The target is an ester cyclase from a Chloroflexota bacterium, possibly a single domain of the protein. The site is a largely hydrophobic face of β-strands, bordered by loops and a helix, and the binder is a 68-residue helical minibinder.

Target sequence: MDLFIRQLVDAWNSHDFDQITLLYDADYRGYDVALARPQQGIADLHYTLAVYWQAFPDLHFTAEQFVFDGEQLALFWRATGTHRGTFLHIPATGHTIEVHGAAHHRLRNRKIVQSLYVWDTAGLLRSLKLLPELST

Starting binder, the first lead: MSEEERELKSTLKDLESTKKFVLTFKAIIKKVAGDNKKFKRRADRISNDEIDLIEYLEEVVKEELKKL

Folding the sequences together gives this model.
Amino acid sequence: MDLFIRQLVDAWNSHDFDQITLLYDADYRGYDVALARPQQGIADLHYTLAVYWQAFPDLHFTAEQFVFDGEQLALFWRATGTHRGTFLHIPATGHTIEVHGAAHHRLRNRKIVQSLYVWDTAGLLRSLKLLPELST
Amino acid sequence: MSEEERELKSTLKDLESTKKFVLTFKAIIKKVAGDNKKFKRRADRISNDEIDLIEYLEEVVKEELKKL
Repeated sequence: MDLFIRQLVDAWNSHDFDQITLLYDADYRGYDVALARPQQGIADLHYTLAVYWQAFPDLHFTAEQFVFDGEQLALFWRATGTHRGTFLHIPATGHTIEVHGAAHHRLRNRKIVQSLYVWDTAGLLRSLKLLPELST
Repeated sequence: MSEEERELKSTLKDLESTKKFVLTFKAIIKKVAGDNKKFKRRADRISNDEIDLIEYLEEVVKEELKKL
């Protein structure tokens, strides 16, 4: 596995803001399918991570497939966790989750300057026992 | 316009924006994948599944708007 990808996954799994910050550019912008607002800068990155880590304190990522050319990284991942805190107004359910997702990262000077995340949000809701009852 | 109607219209606008984001993401990932057909199929699957959810939610919101 490419050294950068290992460092990125390790940082994500560390739940440590300082380890994350080392890999991201100060001008970072992030877009996540589940979040209404884009992330701008390191402060927004930390806020977003806190939202996920508070809701899933044991959140753990495994890299599955990637394509990387030094400037762009496309990555498929698997995430597991236990829903122990409020997530997007959904109180903790205690259920475990397993979801698959994808990310695109653009790098500048060996740091991530942009991230796009698309992941299986329907699968999350099913794991929490919230589908298909949302529409009736 | 009622508050409920404003919230539903705002949600519909957010869903449309999210759908555009997922479509853009799919295009970017497939371009980066180049000739890697397996990677492209997986990119299609994850993106299209998310688009399907978004379109279902759009229909739910539109039906609620008709009741108002």

Every structure and binding effect here comes from computation, not measurement. Each variant makes replacements in the binder and is compared with the current lead.

## Variant 1

Problem: In brief, what is the expected effect of E50→M?

Solution: Expected binding falls sharply. E50, on the binder's second helix, touches target V33 and V118 and hydrogen-bonds to T121, including its backbone. Methionine cannot reproduce those bonds, and in a different pose it lies against A102, A103, H104 and V118.

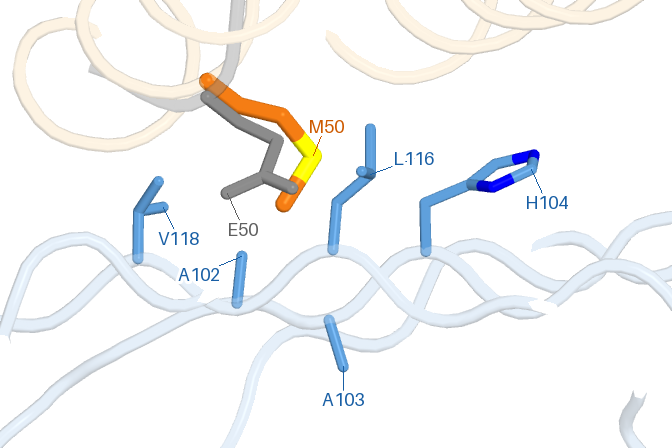
E50→M near target A102, H104 and V118, with the old binder laid onto the new pose (old side chain gray, new orange, target blue). Throughout, dashed lines are the polar contacts of just the one model drawn; some don't hold up in repeat predictions, and the text doesn't count them.

## Variant 2

Problem: Identify the predicted impact of E50→D.

Solution: Predicted binding decreases. Aspartate still hydrogen-bonds to target T121 and adds the A122 backbone, but loses V33 and V118. It and binder D49 sit near target D120, so short reach and repulsion may both contribute.

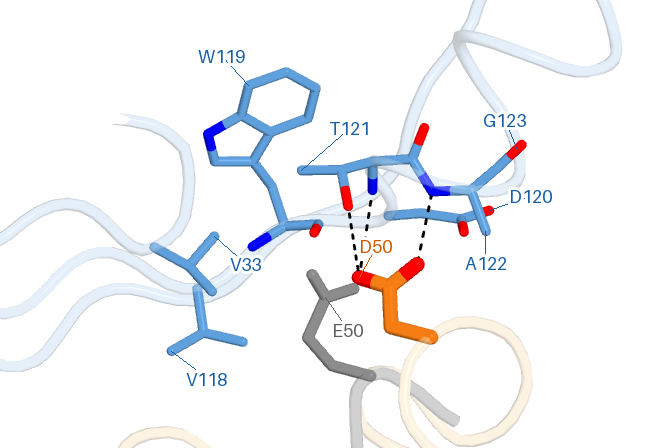
E50→D with target V118, D120, T121 and A122.

## Variant 3

Problem: Is modelled binding preserved with I46→T?

Solution: No, it is reduced. I46, on the second helix, rests on target G101 and A102, whose minimal side chains leave room for a hydrophobic partner. Smaller, polar threonine only grazes the surface, probably underfilling it.

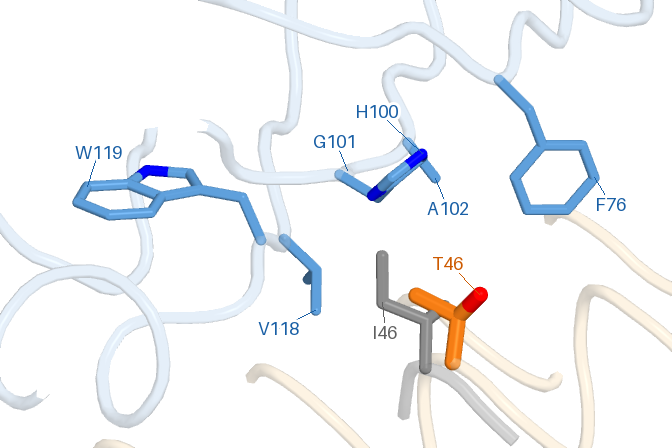
I46→T with target F76, G101, A102 and V118.

## Variant 4

Problem: Does F39→H + E50→F compromise predicted binding?

Solution: Yes, severely. On the second helix, F39 covers target Q65, F66, V67, A74 and F76. This variant makes that ring polar and removes E50's hydrogen-bonding group. It cannot be placed reliably, so its contacts are unknown.

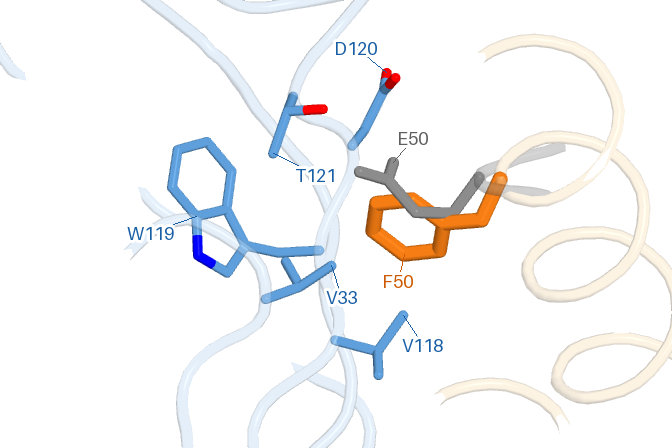
E50→F near target V118 and T121, with the variant laid onto the earlier pose.

## Variant 5

Problem: Would I29→M strengthen the modelled grip?

Solution: Yes, it does. On the first helix, I29 meets target A74 and H104, whereas methionine meets A74 and F76. Its longer, flexible chain plausibly fits better against the aromatic ring. This variant becomes the current lead.

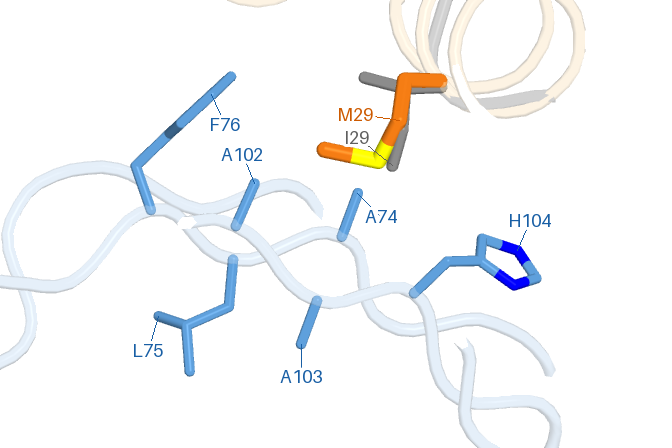
I29→M with target A74, F76 and H104.

## Variant 6

Problem: What is the expected effect of F25→A + V32→M?

Solution: Expected binding diminishes. Both sit on the first helix. F25 spans target A102, A103, L116 and V118, while alanine keeps only L116. M32 extends beyond V67 to Q72, L73 and A74, apparently without compensating for the missing ring.

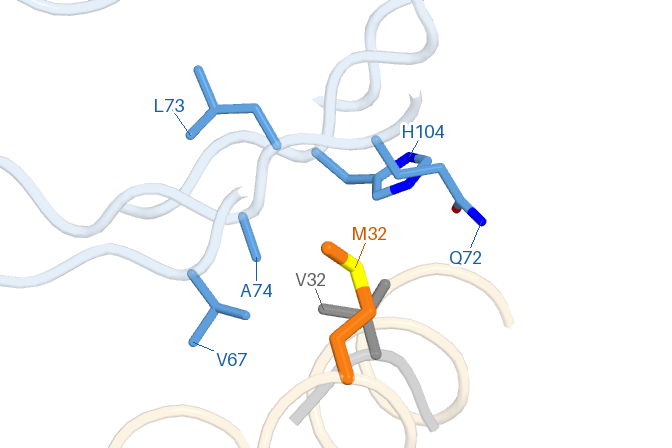
V32→M with target V67, Q72, L73 and A74.

## Variant 7

Problem: Identify the predicted impact of K38→G.

Solution: Predicted binding is about the same. K38, on the second helix, only brushes target Q65, and glycine makes no lasting contact, suggesting a peripheral position. The current lead stays.

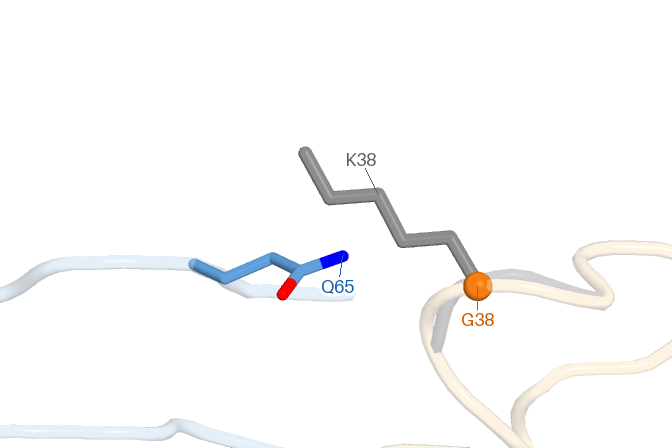
K38→G with target Q65.

## Variant 8

Problem: Is modelled binding preserved with V32→A?

Solution: Yes, essentially. Valine's contact with target V67 gives way to light touches on V67, A74 and H104, so its bulk seems dispensable. The replacement is not carried forward.

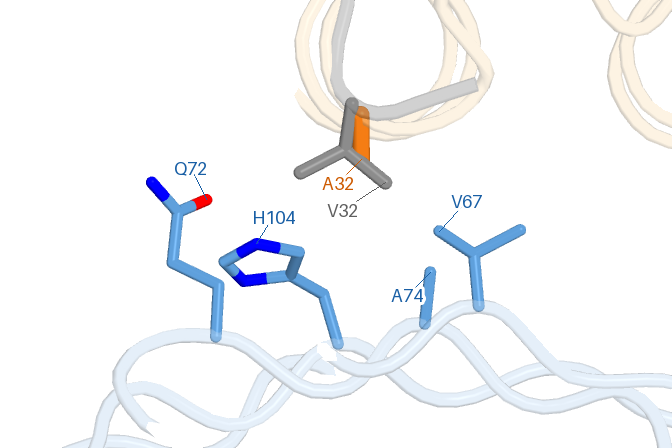
V32→A with target V67, A74 and H104.

## Variant 9

Problem: Does F39→E + R42→W compromise predicted binding?

Solution: Yes, heavily. Glutamate retains only target V67 and F76, placing charge on a hydrophobic patch. Tryptophan, about a turn along, loses R42's salt bridge to target E64 and hydrogen bond to Q65. Either mismatch could be responsible.

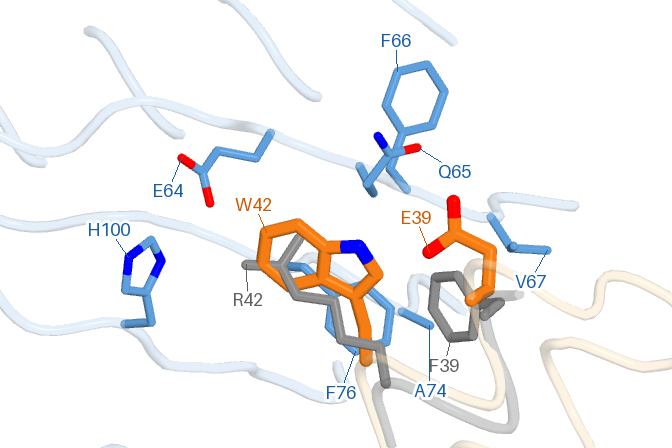
F39→E + R42→W with target E64, Q65, V67 and F76.

## Variant 10

Problem: Would F25→W + K38→R strengthen the modelled grip?

Solution: No, it stays roughly level. Tryptophan keeps most of F25's contacts and hydrogen-bonds to the target L116 backbone, while arginine bonds to Q65. Binder V22 loses target V118, perhaps offsetting these additions. Neither replacement is kept.

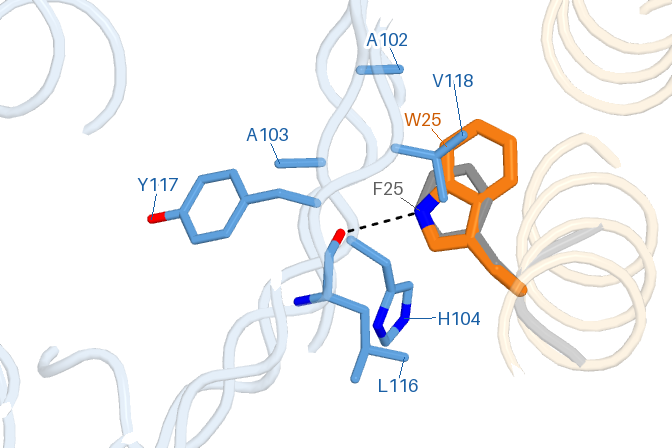
F25→W with target A102, L116 and V118.

## Variant 11

Problem: What is the expected effect of F25→A + E50→N?

Solution: Expected binding drops steeply. Alanine merely skims target L116 and V118. Asparagine hydrogen-bonds to T121 and the W119 backbone but loses V33 and V118. Both replacements uncover V118, which probably matters.

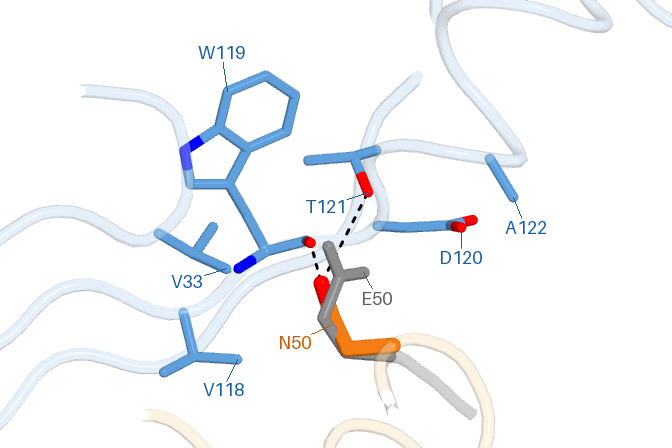
E50→N with target V118, W119 and T121.

## Variant 12

Problem: Identify the predicted impact of V22→A + L53→M.

Solution: Predicted binding decreases greatly. On the first helix, alanine loses V22's contact with target V118. On the second, L53 touches target T121 and A122, but methionine keeps only A122. Binder E50 also fits less closely against T121, so small losses may be accumulating.

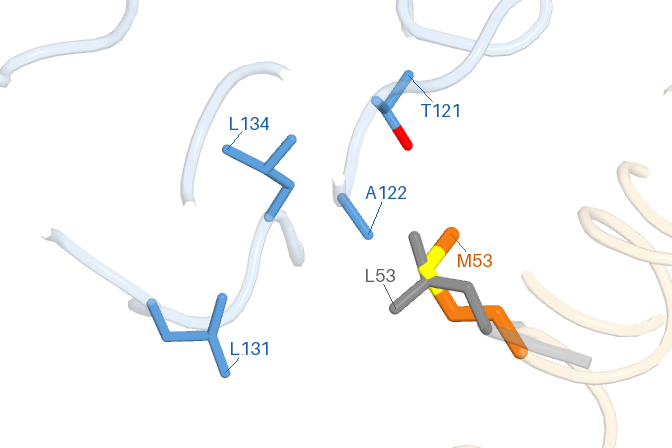
L53→M with target T121 and A122.

## Variant 13

Problem: Is modelled binding preserved with D14→E + M29→I?

Solution: No, it declines. Neither acid at first-helix position 14 steadily contacts the target. Isoleucine trades target F76 back for H104, undoing the earlier gain, and is the likely cause.

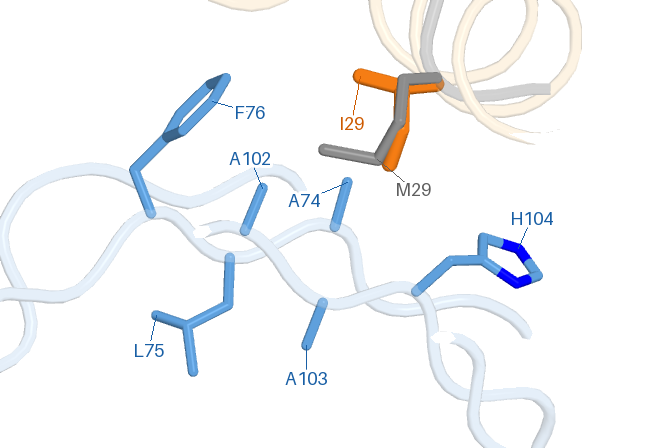
M29→I with target A74, F76 and H104.

## Variant 14

Problem: Does F21→L + I46→V compromise predicted binding?

Solution: Yes, badly. F21, on the first helix, bridges target Y31, V33, L116, Y117 and V118; leucine misses Y117 and V118. Valine shifts from G101 and A102 to F76 and V118, and binder E50 loses its bond to the T121 backbone. Shrinking both side chains seems to loosen the fit.

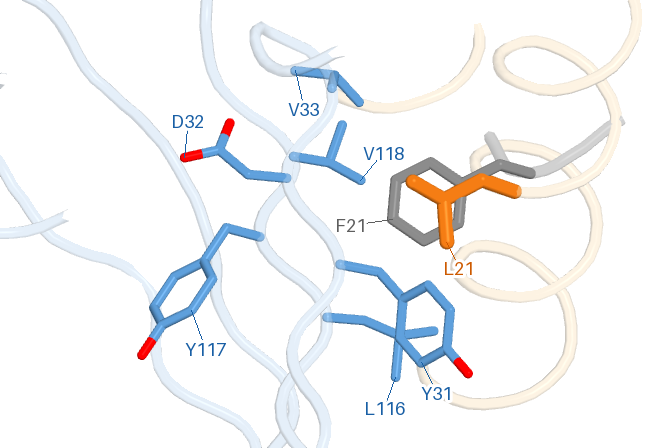
F21→L with target Y31, V33, L116 and V118.

## Variant 15

Problem: Would F39→Y + E50→S strengthen the modelled grip?

Solution: No, it weakens considerably. Tyrosine hydrogen-bonds to target E64 but leaves F66, V67 and A74, and serine retains only V33. The pose shifts, taking binder F21 and V22 off target V118, so the damage is hard to assign.

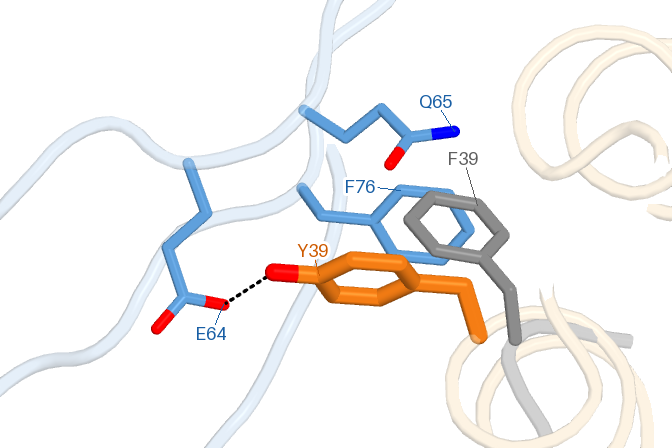
F39→Y with target E64, Q65 and F76, the old binder laid onto the new pose.

## Variant 16

Problem: What is the expected effect of V22→D + L53→G?

Solution: Expected binding is much weaker. Aspartate brings charge beside hydrophobic target V33 and V118, hardly reaching them. Glycine gives up T121 and A122 and may destabilize its helix. Binder E50 again loses its bond to the T121 backbone.

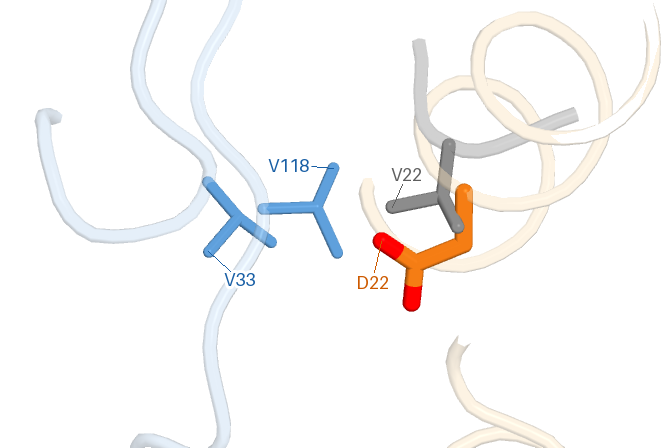
V22→D with target V33 and V118.

## Variant 17

Problem: Identify the predicted impact of F21→V.

Solution: Predicted binding decreases. Valine reaches only target Y31, losing V33, L116, Y117 and V118. This lone replacement suggests that hydrophobicity is not enough here without the ring's size.

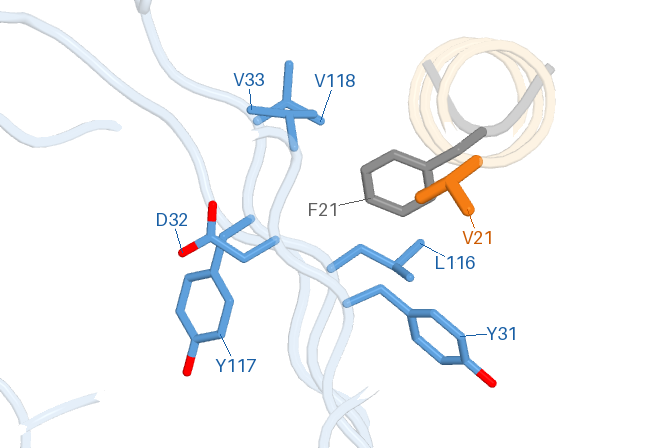
F21→V with target Y31, V33, L116 and V118.

## Variant 18

Problem: Is modelled binding preserved with F21→L + L53→K?

Solution: No, it is reduced. Leucine meets target Y31, D32 and V33 but leaves L116, Y117 and V118. Lysine exchanges contact with T121 and A122 for a salt bridge to D120, which apparently cannot cover the losses.

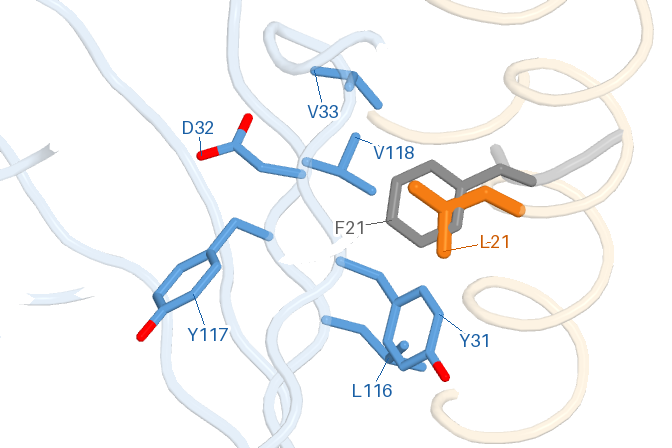
F21→L with target Y31, D32, V33 and V118.

## Variant 19

Problem: Does T18→K + L53→F compromise predicted binding?

Solution: No, it improves it. On the first helix, T18 scarcely reaches target V33, whereas long lysine hydrogen-bonds to the loop backbone at V33 and L35. Phenylalanine keeps T121 and A122 and adds hydrophobic L125 and L131. Either or both may help, and both enter the current lead.

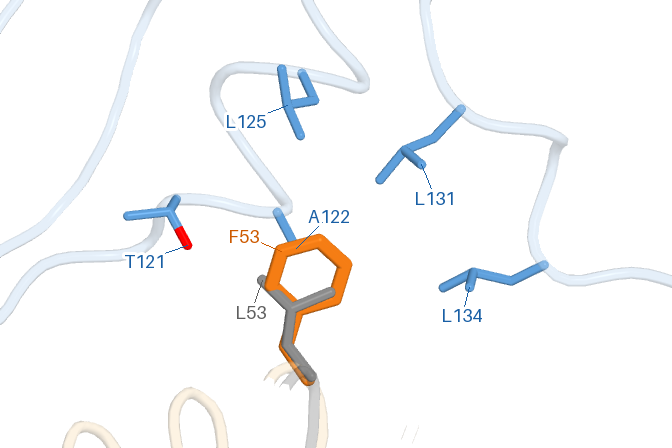
L53→F with target T121, A122, L125 and L131.

## What this target wants

The best design overall carries T18→K + I29→M + L53→F. It is predicted to bind far better than the start, with a confidently modelled interface.

Final binder: MSEEERELKSTLKDLESKKKFVLTFKAIMKKVAGDNKKFKRRADRISNDEIDFIEYLEEVVKEELKKL

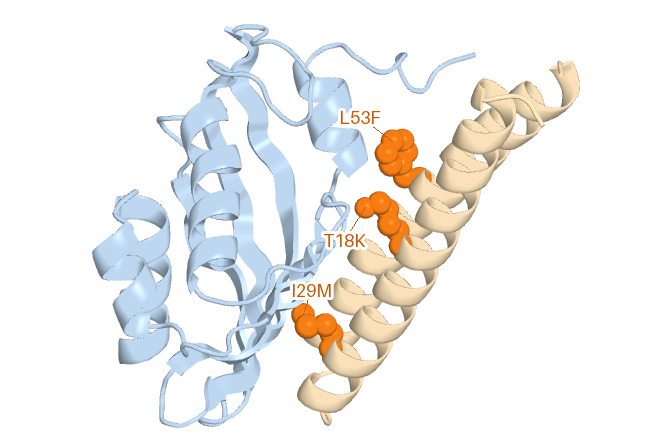
The final complex, target pale blue and binder pale orange, with changed side chains as orange spheres.

The predictions favor broad hydrophobic coverage of the target's strands. That means large rings at binder positions 21 and 25 over target L116 and V118, and phenylalanine at 39 over V67, A74 and F76. Binder V22, M29 and I46 fill in around them, with methionine at 29 supported by a lone replacement.

Among polar contacts, they favor binder E50, which both reaches target V118 and bonds to T121, despite nearby D120. Binder R42 pairs with target E64, though it is never replaced alone. K18 against the target's loop backbone and F53 against L125 and L131 are favored as a pair. Binder positions 32 and 38 tolerate smaller residues.

The predictions argue against shrinking the central hydrophobic side chains, putting charge on hydrophobic patches, or replacing E50. A new hydrogen bond or salt bridge does not appear to repay lost hydrophobic coverage.